# Designing an antibody Fv against a TIGR02450 family Trp-rich protein

The target is a TIGR02450 family Trp-rich protein from Gammaproteobacteria.

Target sequence: MNRIHPKALYGSKWTKTHVEGKERHFMVIDVEFDENQKVTRCLIQAVINHRLFPIDWRELKNQENWIMGWK

Starting heavy (HC) and light (LC) variable domains, each numbered sequentially: VH: QVQLVQSGAEVKKPGSSVKVSCKASGGTFEDDDYSWVRQAPGQGLEYLGWIDLYYLAAKYNEKFKGRVTITADKSTSTAYMELSSLRSEDTAVYYCARDDELSDVPLSFYAYWGQGTMVTVSS VL: DVVMTQSPLSLPVTLGQPASISCRSSQSLLDDNGYTYLYWFQQRPGQSPRRLIYKVSDRSSGVPDRFSGSGSGTDFTLKISRVEAEDVGVYYCMQTRHEPDTFGQGTKLEIK

The predicted pose of the binder on its target:
């Protein structure tokens, strides 16, 4: 498991382990919180083509699919 | 606010297993992660492993090589650590610690600690 | 494993005087996003550890402002501006950047 804190999500860099197309490197570009400090929106962007993907931020914990950093 | 209450002291024979519980009370049990740390008498702190409550998936310190198992039960807000094939050098106080995922500041790990559980391994 | 080396291991201090504890890591604790995974804990005699400082310099709730953390990369410091009797105990640095999490040996602070 990748160890992540929700307040460290914005601007974080990620590498997808099972690359689809040429979309290998991603960055979290938007994170929104509710009044209870829970994440209500998390958008990641593929670096190569700027495509945007909404994601449940907890999916980034799964090391089978995501590596922290641009590797 | 958040309190972690651990199970009581245990005396075990070499070769047996021990299972220590850590129940969260007060506040709200969320998908916060739990870590387990031990301290032998007069010694420092040693990390055993960590569990992610969202996936219920654990990571372990390789030093323990499959002797440690960390689990959790969300319905009872309780984390568990089991250490098998006990040896006299496993005599220690065992602590659980919990992250604070809802902190305003990033990286608020090991934010809350249990009172500790003394495990004594003797013949 | 990342080795965390504390100095000094024994720290006798006169009440009201400052204290400083050094922690050095064998690898950088900085991630690709600029966060540094360095923590300080206090263990008073007969008690559980209590987190004092996280993310190098952020005080936990209820920790007095006479405690401060600083440093970067591999070199870190915990300072107590004016030692009080309640500060007696053992202080540990710890890192979570590299699995497994590792602690320093501890620094025993005593009033002389």
């Amino acid at each position: 498991m990748n160890r992540i804190h929700p307040k460290a999500l914005y601007g974080s860099k990620w590498t997808k382990t099972h690359v689809e197309g040429k979309e290998r490197h991603f960055m979290v570009i938007d994170v929104e919180f509710d009044e209870n400090q829970k994440v209500t929106r998390c958008l990641i962007q593929a670096v190569i083509n700027h495509r945007l993907f909404p994601i449940d931020w907890r999916e980034l914990k799964n090391q089978e699919n995501w590596i922290m950093g641009w590797k | 606010q958040v309190q972690l209450v651990q199970s009581g002291a245990e005396v075990k024979k070499p070769g047996s297993s021990v299972k220590v519980s850590c129940k969260a009370s007060g506040g709200t049990f969320e998908d916060d992660d739990y870590s387990w740390v031990r301290q032998a008498p007069g010694q420092g702190l040693e990390y055993l492993g960590w569990i992610d409550l969202y996936y219920l998936a654990a990571k372990y310190n390789e030093k323990f090589k499959g002797r440690v198992t960390i689990t959790a039960d969300k319905s009872t807000s309780t984390a568990y650590m089991e250490l098998s094939s006990l040896r006299s050098e496993d005599t220690a106080v065992y602590y659980c610690a919990r992250d604070d995922e809802l902190s305003d500041v990033p990286l608020s790990f090991y934010a809350y600690w249990g009172q500790g559980t003394m495990v004594t391994v003797s013949s | 494993d990342v080795v965390m080396t504390q100095s000094p291991l024994s720290l006798p201090v006169t009440l009201g005087q400052p204290a400083s504890i050094s922690c050095r890591s064998s690898q950088s604790l900085l991630d690709d996003n600029g966060y540094t995974y360095l923590y300080w804990f206090q263990q008073r005699p007969g008690q559980s550890p209590r987190r004092l400082i996280y993310k190098v310099s952020d005080r936990s709730s209820g920790v007095p402002d006479r405690f401060s953390g600083s440093g970067s990369g591999t070199d870190f410091t915990l300072k107590i501006s004016r030692v009080e009797a309640e500060d007696v105990g053992v202080y540990y640095c710890m890192q979570t950047r590299h699995e497994p999490d590792t602690f320093g040996q501890g620094t025993k602070l005593e009033i002389k």

Every structure and outcome here is a computer prediction, with nothing measured in a lab.

## The HC loops and the target's basic residues

HC D99E lengthens an aspartate that forms a salt bridge with target Arg3. Is the variant predicted to be a poorer binder than its parent, the best design so far?

No, an equivalent one, so the parent stays. HC Glu99 makes no steady contact, and HC Ser35 loses its hydrogen bond to target Arg3. LC Glu99 now pairs with that arginine, which may compensate.

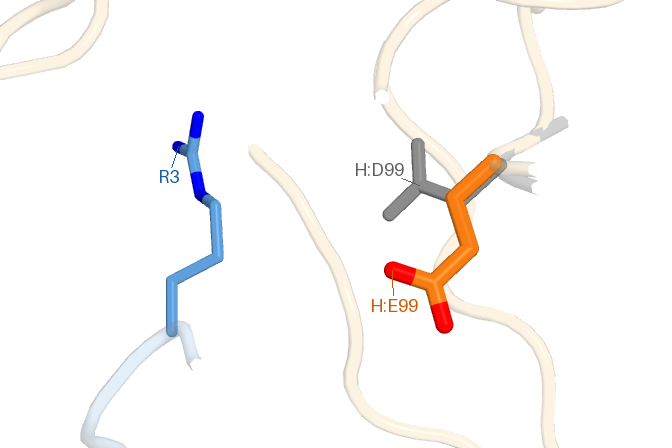
HC D99E beside target Arg3, with the old side chain gray, the new one orange and target residues blue. The close-ups each come from a single predicted structure, whose polar contacts are dashed; the discussion ignores those that don't recur across predictions.

HC P106N replaces a proline resting against target Lys7 and Ala8. Is the Fv expected to bind better?

No, worse. The asparagine keeps only the contact with target Lys7, and two salt bridges and a backbone hydrogen bond disappear elsewhere. It probably changes how the loop sits.

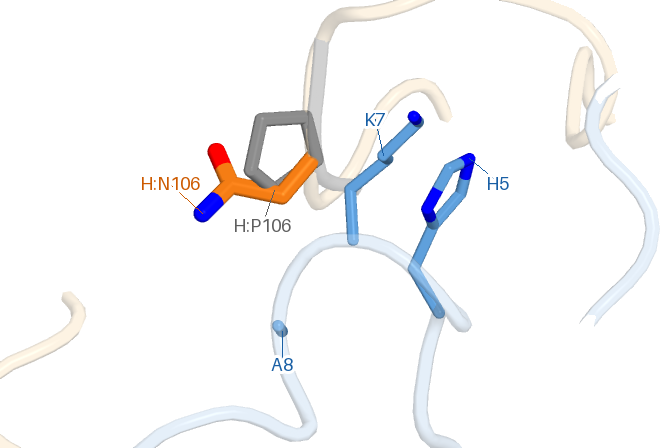
HC P106N with target His5, Lys7 and Ala8.

HC V105E and HC S108D come together. The valine grazes target His5 and Lys7, and the serine grazes target His5. Is predicted binding stronger or weaker?

Weaker. HC Glu105 gains a backbone hydrogen bond to target His5, but HC Asp104 loses its salt bridge to target Lys7. Two more charges may disturb an already acidic loop, though this round cannot separate their effects.

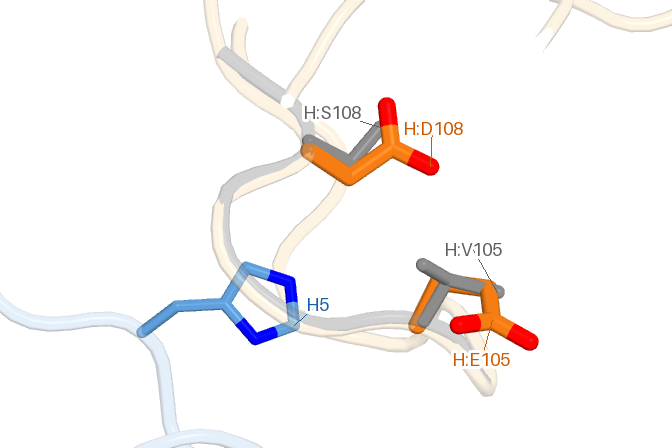
HC V105E and HC S108D near target His5.

HC D33N neutralizes an aspartate paired with target Lys61, while HC V105E replaces the valine skimming target His5 and Lys7. Should we expect this variant to bind worse than the parent?

No, it is predicted to bind better and becomes the parent. Both new residues only brush the target. HC Ser103 gains a hydrogen bond to target His5, while HC Tyr55 loses one to the backbone of target Arg58 and HC Asp104 loses its salt bridge. These contacts do not readily explain the gain, and neither mutation can take the credit alone.

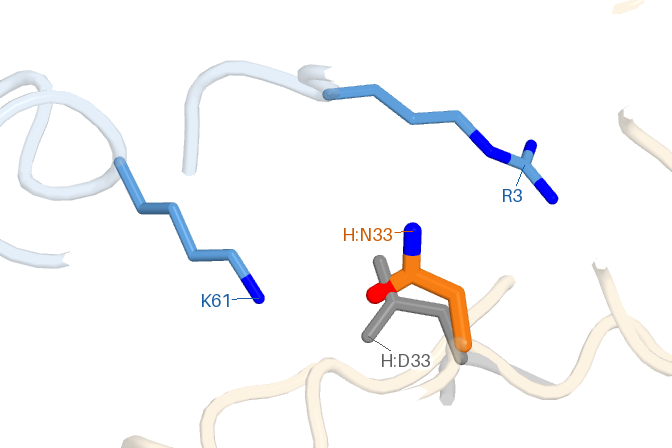
HC D33N with target Arg3 and Lys61.

## The target's strand and neighboring loops

LC Asn33 lies against target Ser12 and hydrogen-bonds to the backbone of target Lys13. Would LC N33G be a predicted upgrade?

No, a downgrade. Glycine holds no steady contact with the target. Removing the side chain likely costs the LC loop an anchor on this strand.

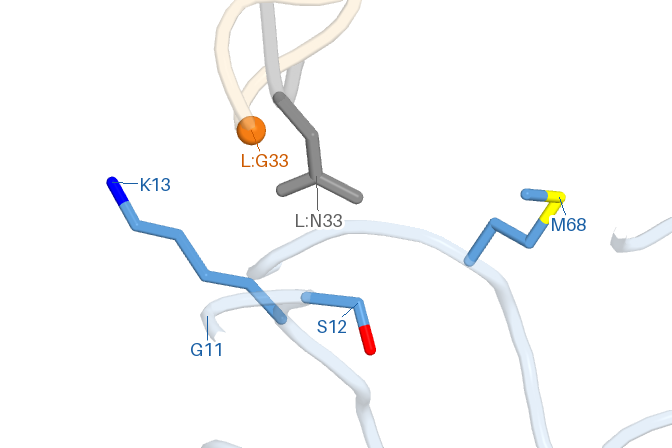
LC N33G with target Gly11, Ser12, Lys13 and Met68.

HC D104W replaces an aspartate that now only brushes target Lys7 and Gln37. Is modelled binding tightened or loosened?

Loosened, and by a lot. The tryptophan settles against target Gln37, but the salt bridges from HC Asp31 to target Arg58 and from LC Asp32 to target Lys71 vanish. Accommodating the large ring may shift the whole Fv, at a cost that new contacts do not repay.

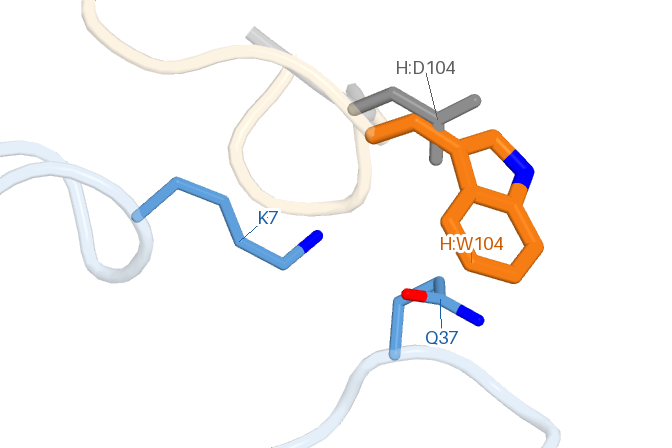
HC D104W with target Lys7 and Gln37.

## Around target Arg3

HC D99Q puts an amide in place of the acid paired with target Arg3. Is this predicted to be a poorer binder?

Yes, a poorer one. HC Gln99 merely skims target Ile4 and His5, and target Arg3 loses both this salt bridge and its hydrogen bond with HC Ser35. Unlike in the glutamate variant, no other acid steps in, which suggests that pairing the arginine's charge matters.

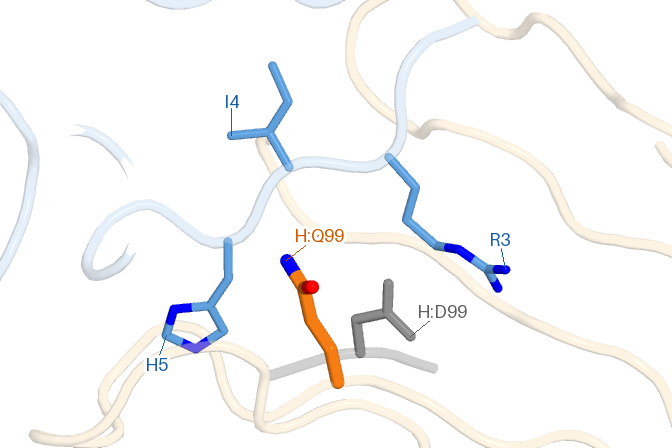
HC D99Q with target Arg3, Ile4 and His5.

HC Y110K replaces a tyrosine in faint contact with target Arg3. Does the Fv bind better in the prediction?

No, worse. The lysine puts a positive charge beside target Arg3, which leaves HC Asp99 and HC Ser35 and hydrogen-bonds to LC Thr96. Repulsion plausibly pushes the arginine from its partners.

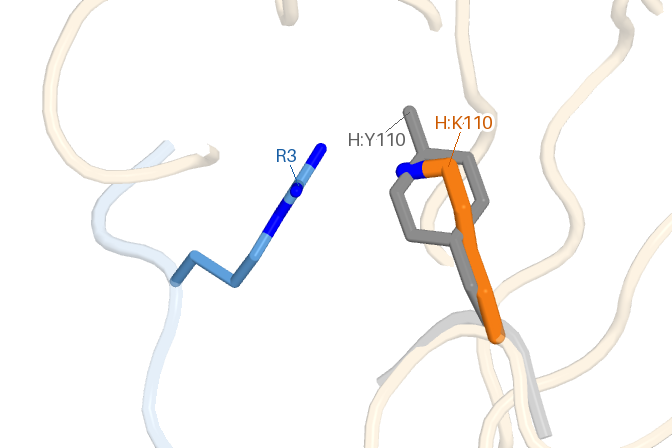
HC Y110K beside target Arg3.

## The contacts at target Lys13, Met1 and Met68

LC N33D gives a negative charge to the residue touching target Ser12 and the backbone of target Lys13. Which word fits its predicted binding, stronger or weaker?

Much weaker. The complex cannot be modelled reliably, so its contacts are unknown. One possible reason is that asparagine's side chain can donate a hydrogen bond to a backbone carbonyl, an ability lost with both aspartate and glycine.

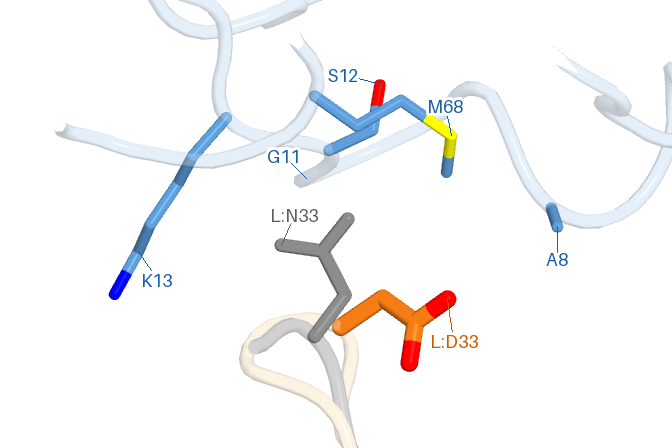
LC N33D with target Ala8, Gly11, Ser12, Lys13 and Met68.

HC Ala57 sits against target Met1. Suppose HC A57F is swapped in: is that an upgrade for computed binding?

No, a large downgrade. The phenylalanine still touches target Met1, but nearby HC Tyr55 moves its packing from target Asn62 to Arg58, and HC Ser103 loses its hydrogen bond to target His5. The ring may be too bulky to fit without displacing its neighbors.

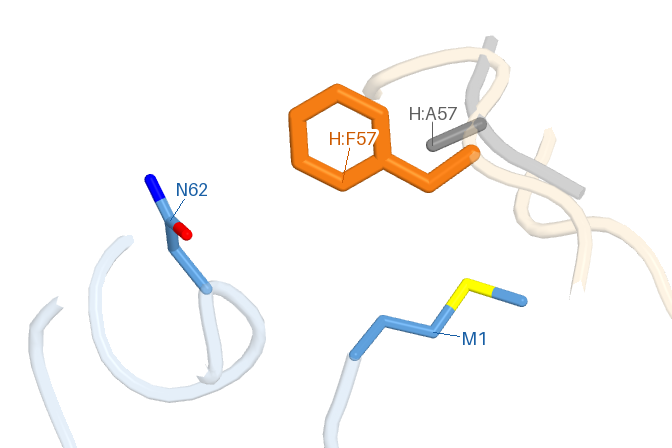
HC A57F with target Met1 and Asn62.

LC Y37R replaces a tyrosine that scarcely reaches target Met68. Is the variant expected to bind worse than the parent?

No, better, and the mutation is carried forward. LC Arg37 only grazes target Arg3 and Met68, and no other contacts change, so the gain goes unexplained.

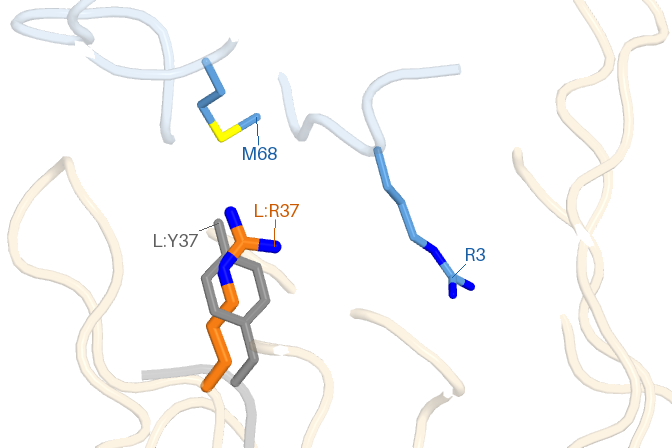
LC Y37R with target Arg3 and Met68.

## Along the target's N-terminal segment

HC S108D, this time alone, replaces the serine grazing target His5. Would that be a predicted upgrade?

No, a downgrade. The aspartate hardly touches target His5 either, and the drop comes despite a restored salt bridge from HC Asp104 to target Lys7 and a new backbone hydrogen bond. The contacts give no clear reason, though an acid without a partner may be costly here.

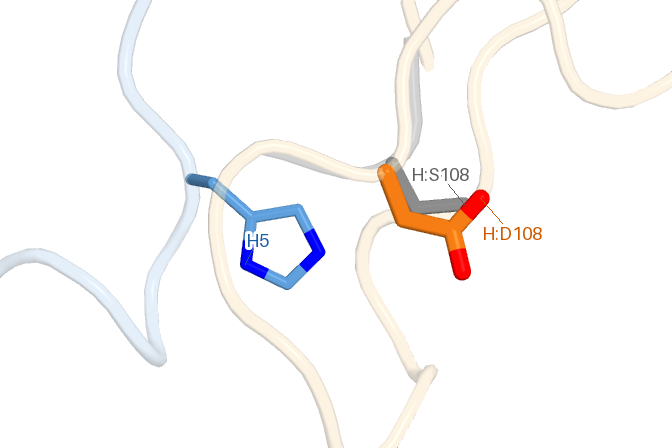
HC S108D near target His5.

HC E101M replaces a glutamate lying against target Pro6 and Trp57. Does modelled binding tighten or loosen?

It tightens, by the look of it, and the variant becomes the parent. HC Met101 rests on target His5 and Pro6, while HC Asp31 takes up contact with target Trp57. The glutamate has no salt bridge in the outgoing parent, so a flexible nonpolar side chain probably suits these rings better.

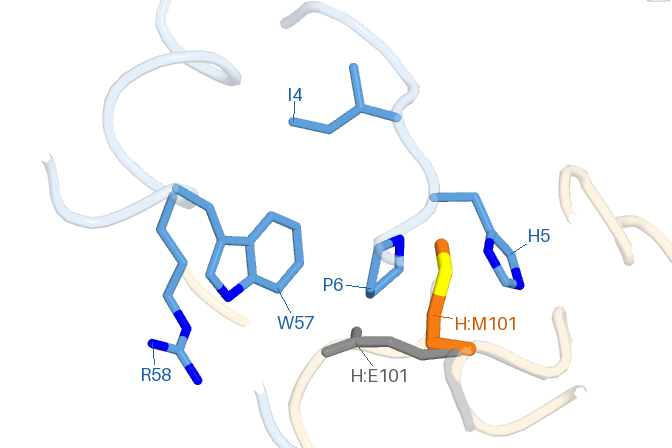
HC E101M with target Ile4, His5, Pro6, Trp57 and Arg58.

HC P106S replaces the proline against target Lys7 and Ala8. Is the result a poorer binder by prediction?

No, an equivalent one, and the parent stays. Serine keeps both contacts, and HC Leu107 also reaches target Ala8. Taken with the asparagine result, this suggests that a compact fit matters more than the proline ring itself.

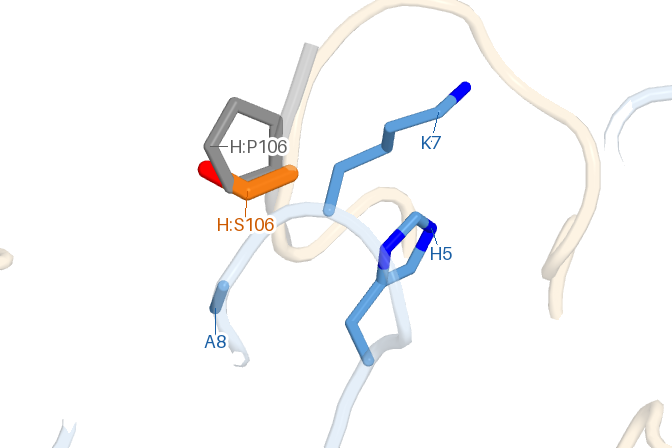
HC P106S with target His5, Lys7 and Ala8.

HC A57V enlarges the alanine touching target Met1. Is the Fv expected to bind better?

No, about the same, so alanine stays. Valine makes the same contact and changes no others. There seems to be room for a small branched side chain, though not for phenylalanine.

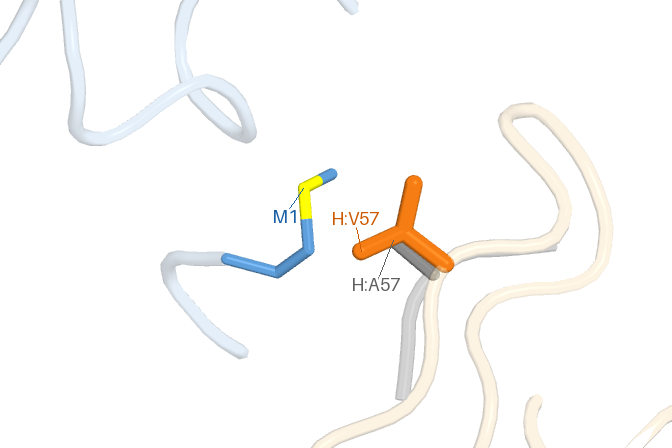
HC A57V beside target Met1.

## The whole interface

The best design carries HC D33N, HC E101M, HC V105E and LC Y37R, and is predicted to bind far better than the start.

Its sequence: VH: QVQLVQSGAEVKKPGSSVKVSCKASGGTFEDDNYSWVRQAPGQGLEYLGWIDLYYLAAKYNEKFKGRVTITADKSTSTAYMELSSLRSEDTAVYYCARDDMLSDEPLSFYAYWGQGTMVTVSS VL: DVVMTQSPLSLPVTLGQPASISCRSSQSLLDDNGYTRLYWFQQRPGQSPRRLIYKVSDRSSGVPDRFSGSGSGTDFTLKISRVEAEDVGVYYCMQTRHEPDTFGQGTKLEIK

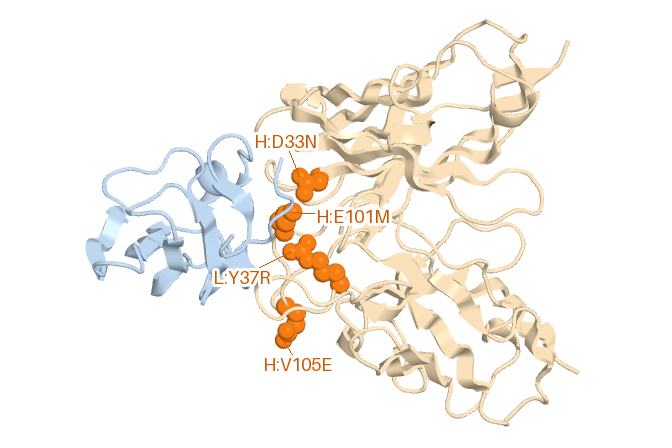
The final complex, with the target pale blue, the binder pale orange and side chains that differ from the start as orange spheres.

The predictions favor acids placed to meet the target's basic residues: HC Asp99 and LC Asp101 at target Arg3, HC Asp31 at target Arg58 and Lys61, HC Asp52 at target Lys61, and LC Asp32 at target Lys71. Aromatic HC Trp50, HC Tyr55 and HC Phe109 cover the target's first few residues, although no round tests them.

They also favor nonpolar methionine at HC 101, compact residues at HC 57 and HC 106, and asparagine at LC 33 to hydrogen-bond with the target's strand. Arginine at LC 37 and the pair HC Asn33 and HC Glu105 are favored for reasons that remain unclear.

They argue against large aromatics at HC 57 or HC 104, lysine at HC 110, aspartate at HC 108, amides at HC 99 or HC 106, and losing the amide at LC 33. Several poorer variants gain contacts, so judge each mutation by its predicted effect on the whole interface.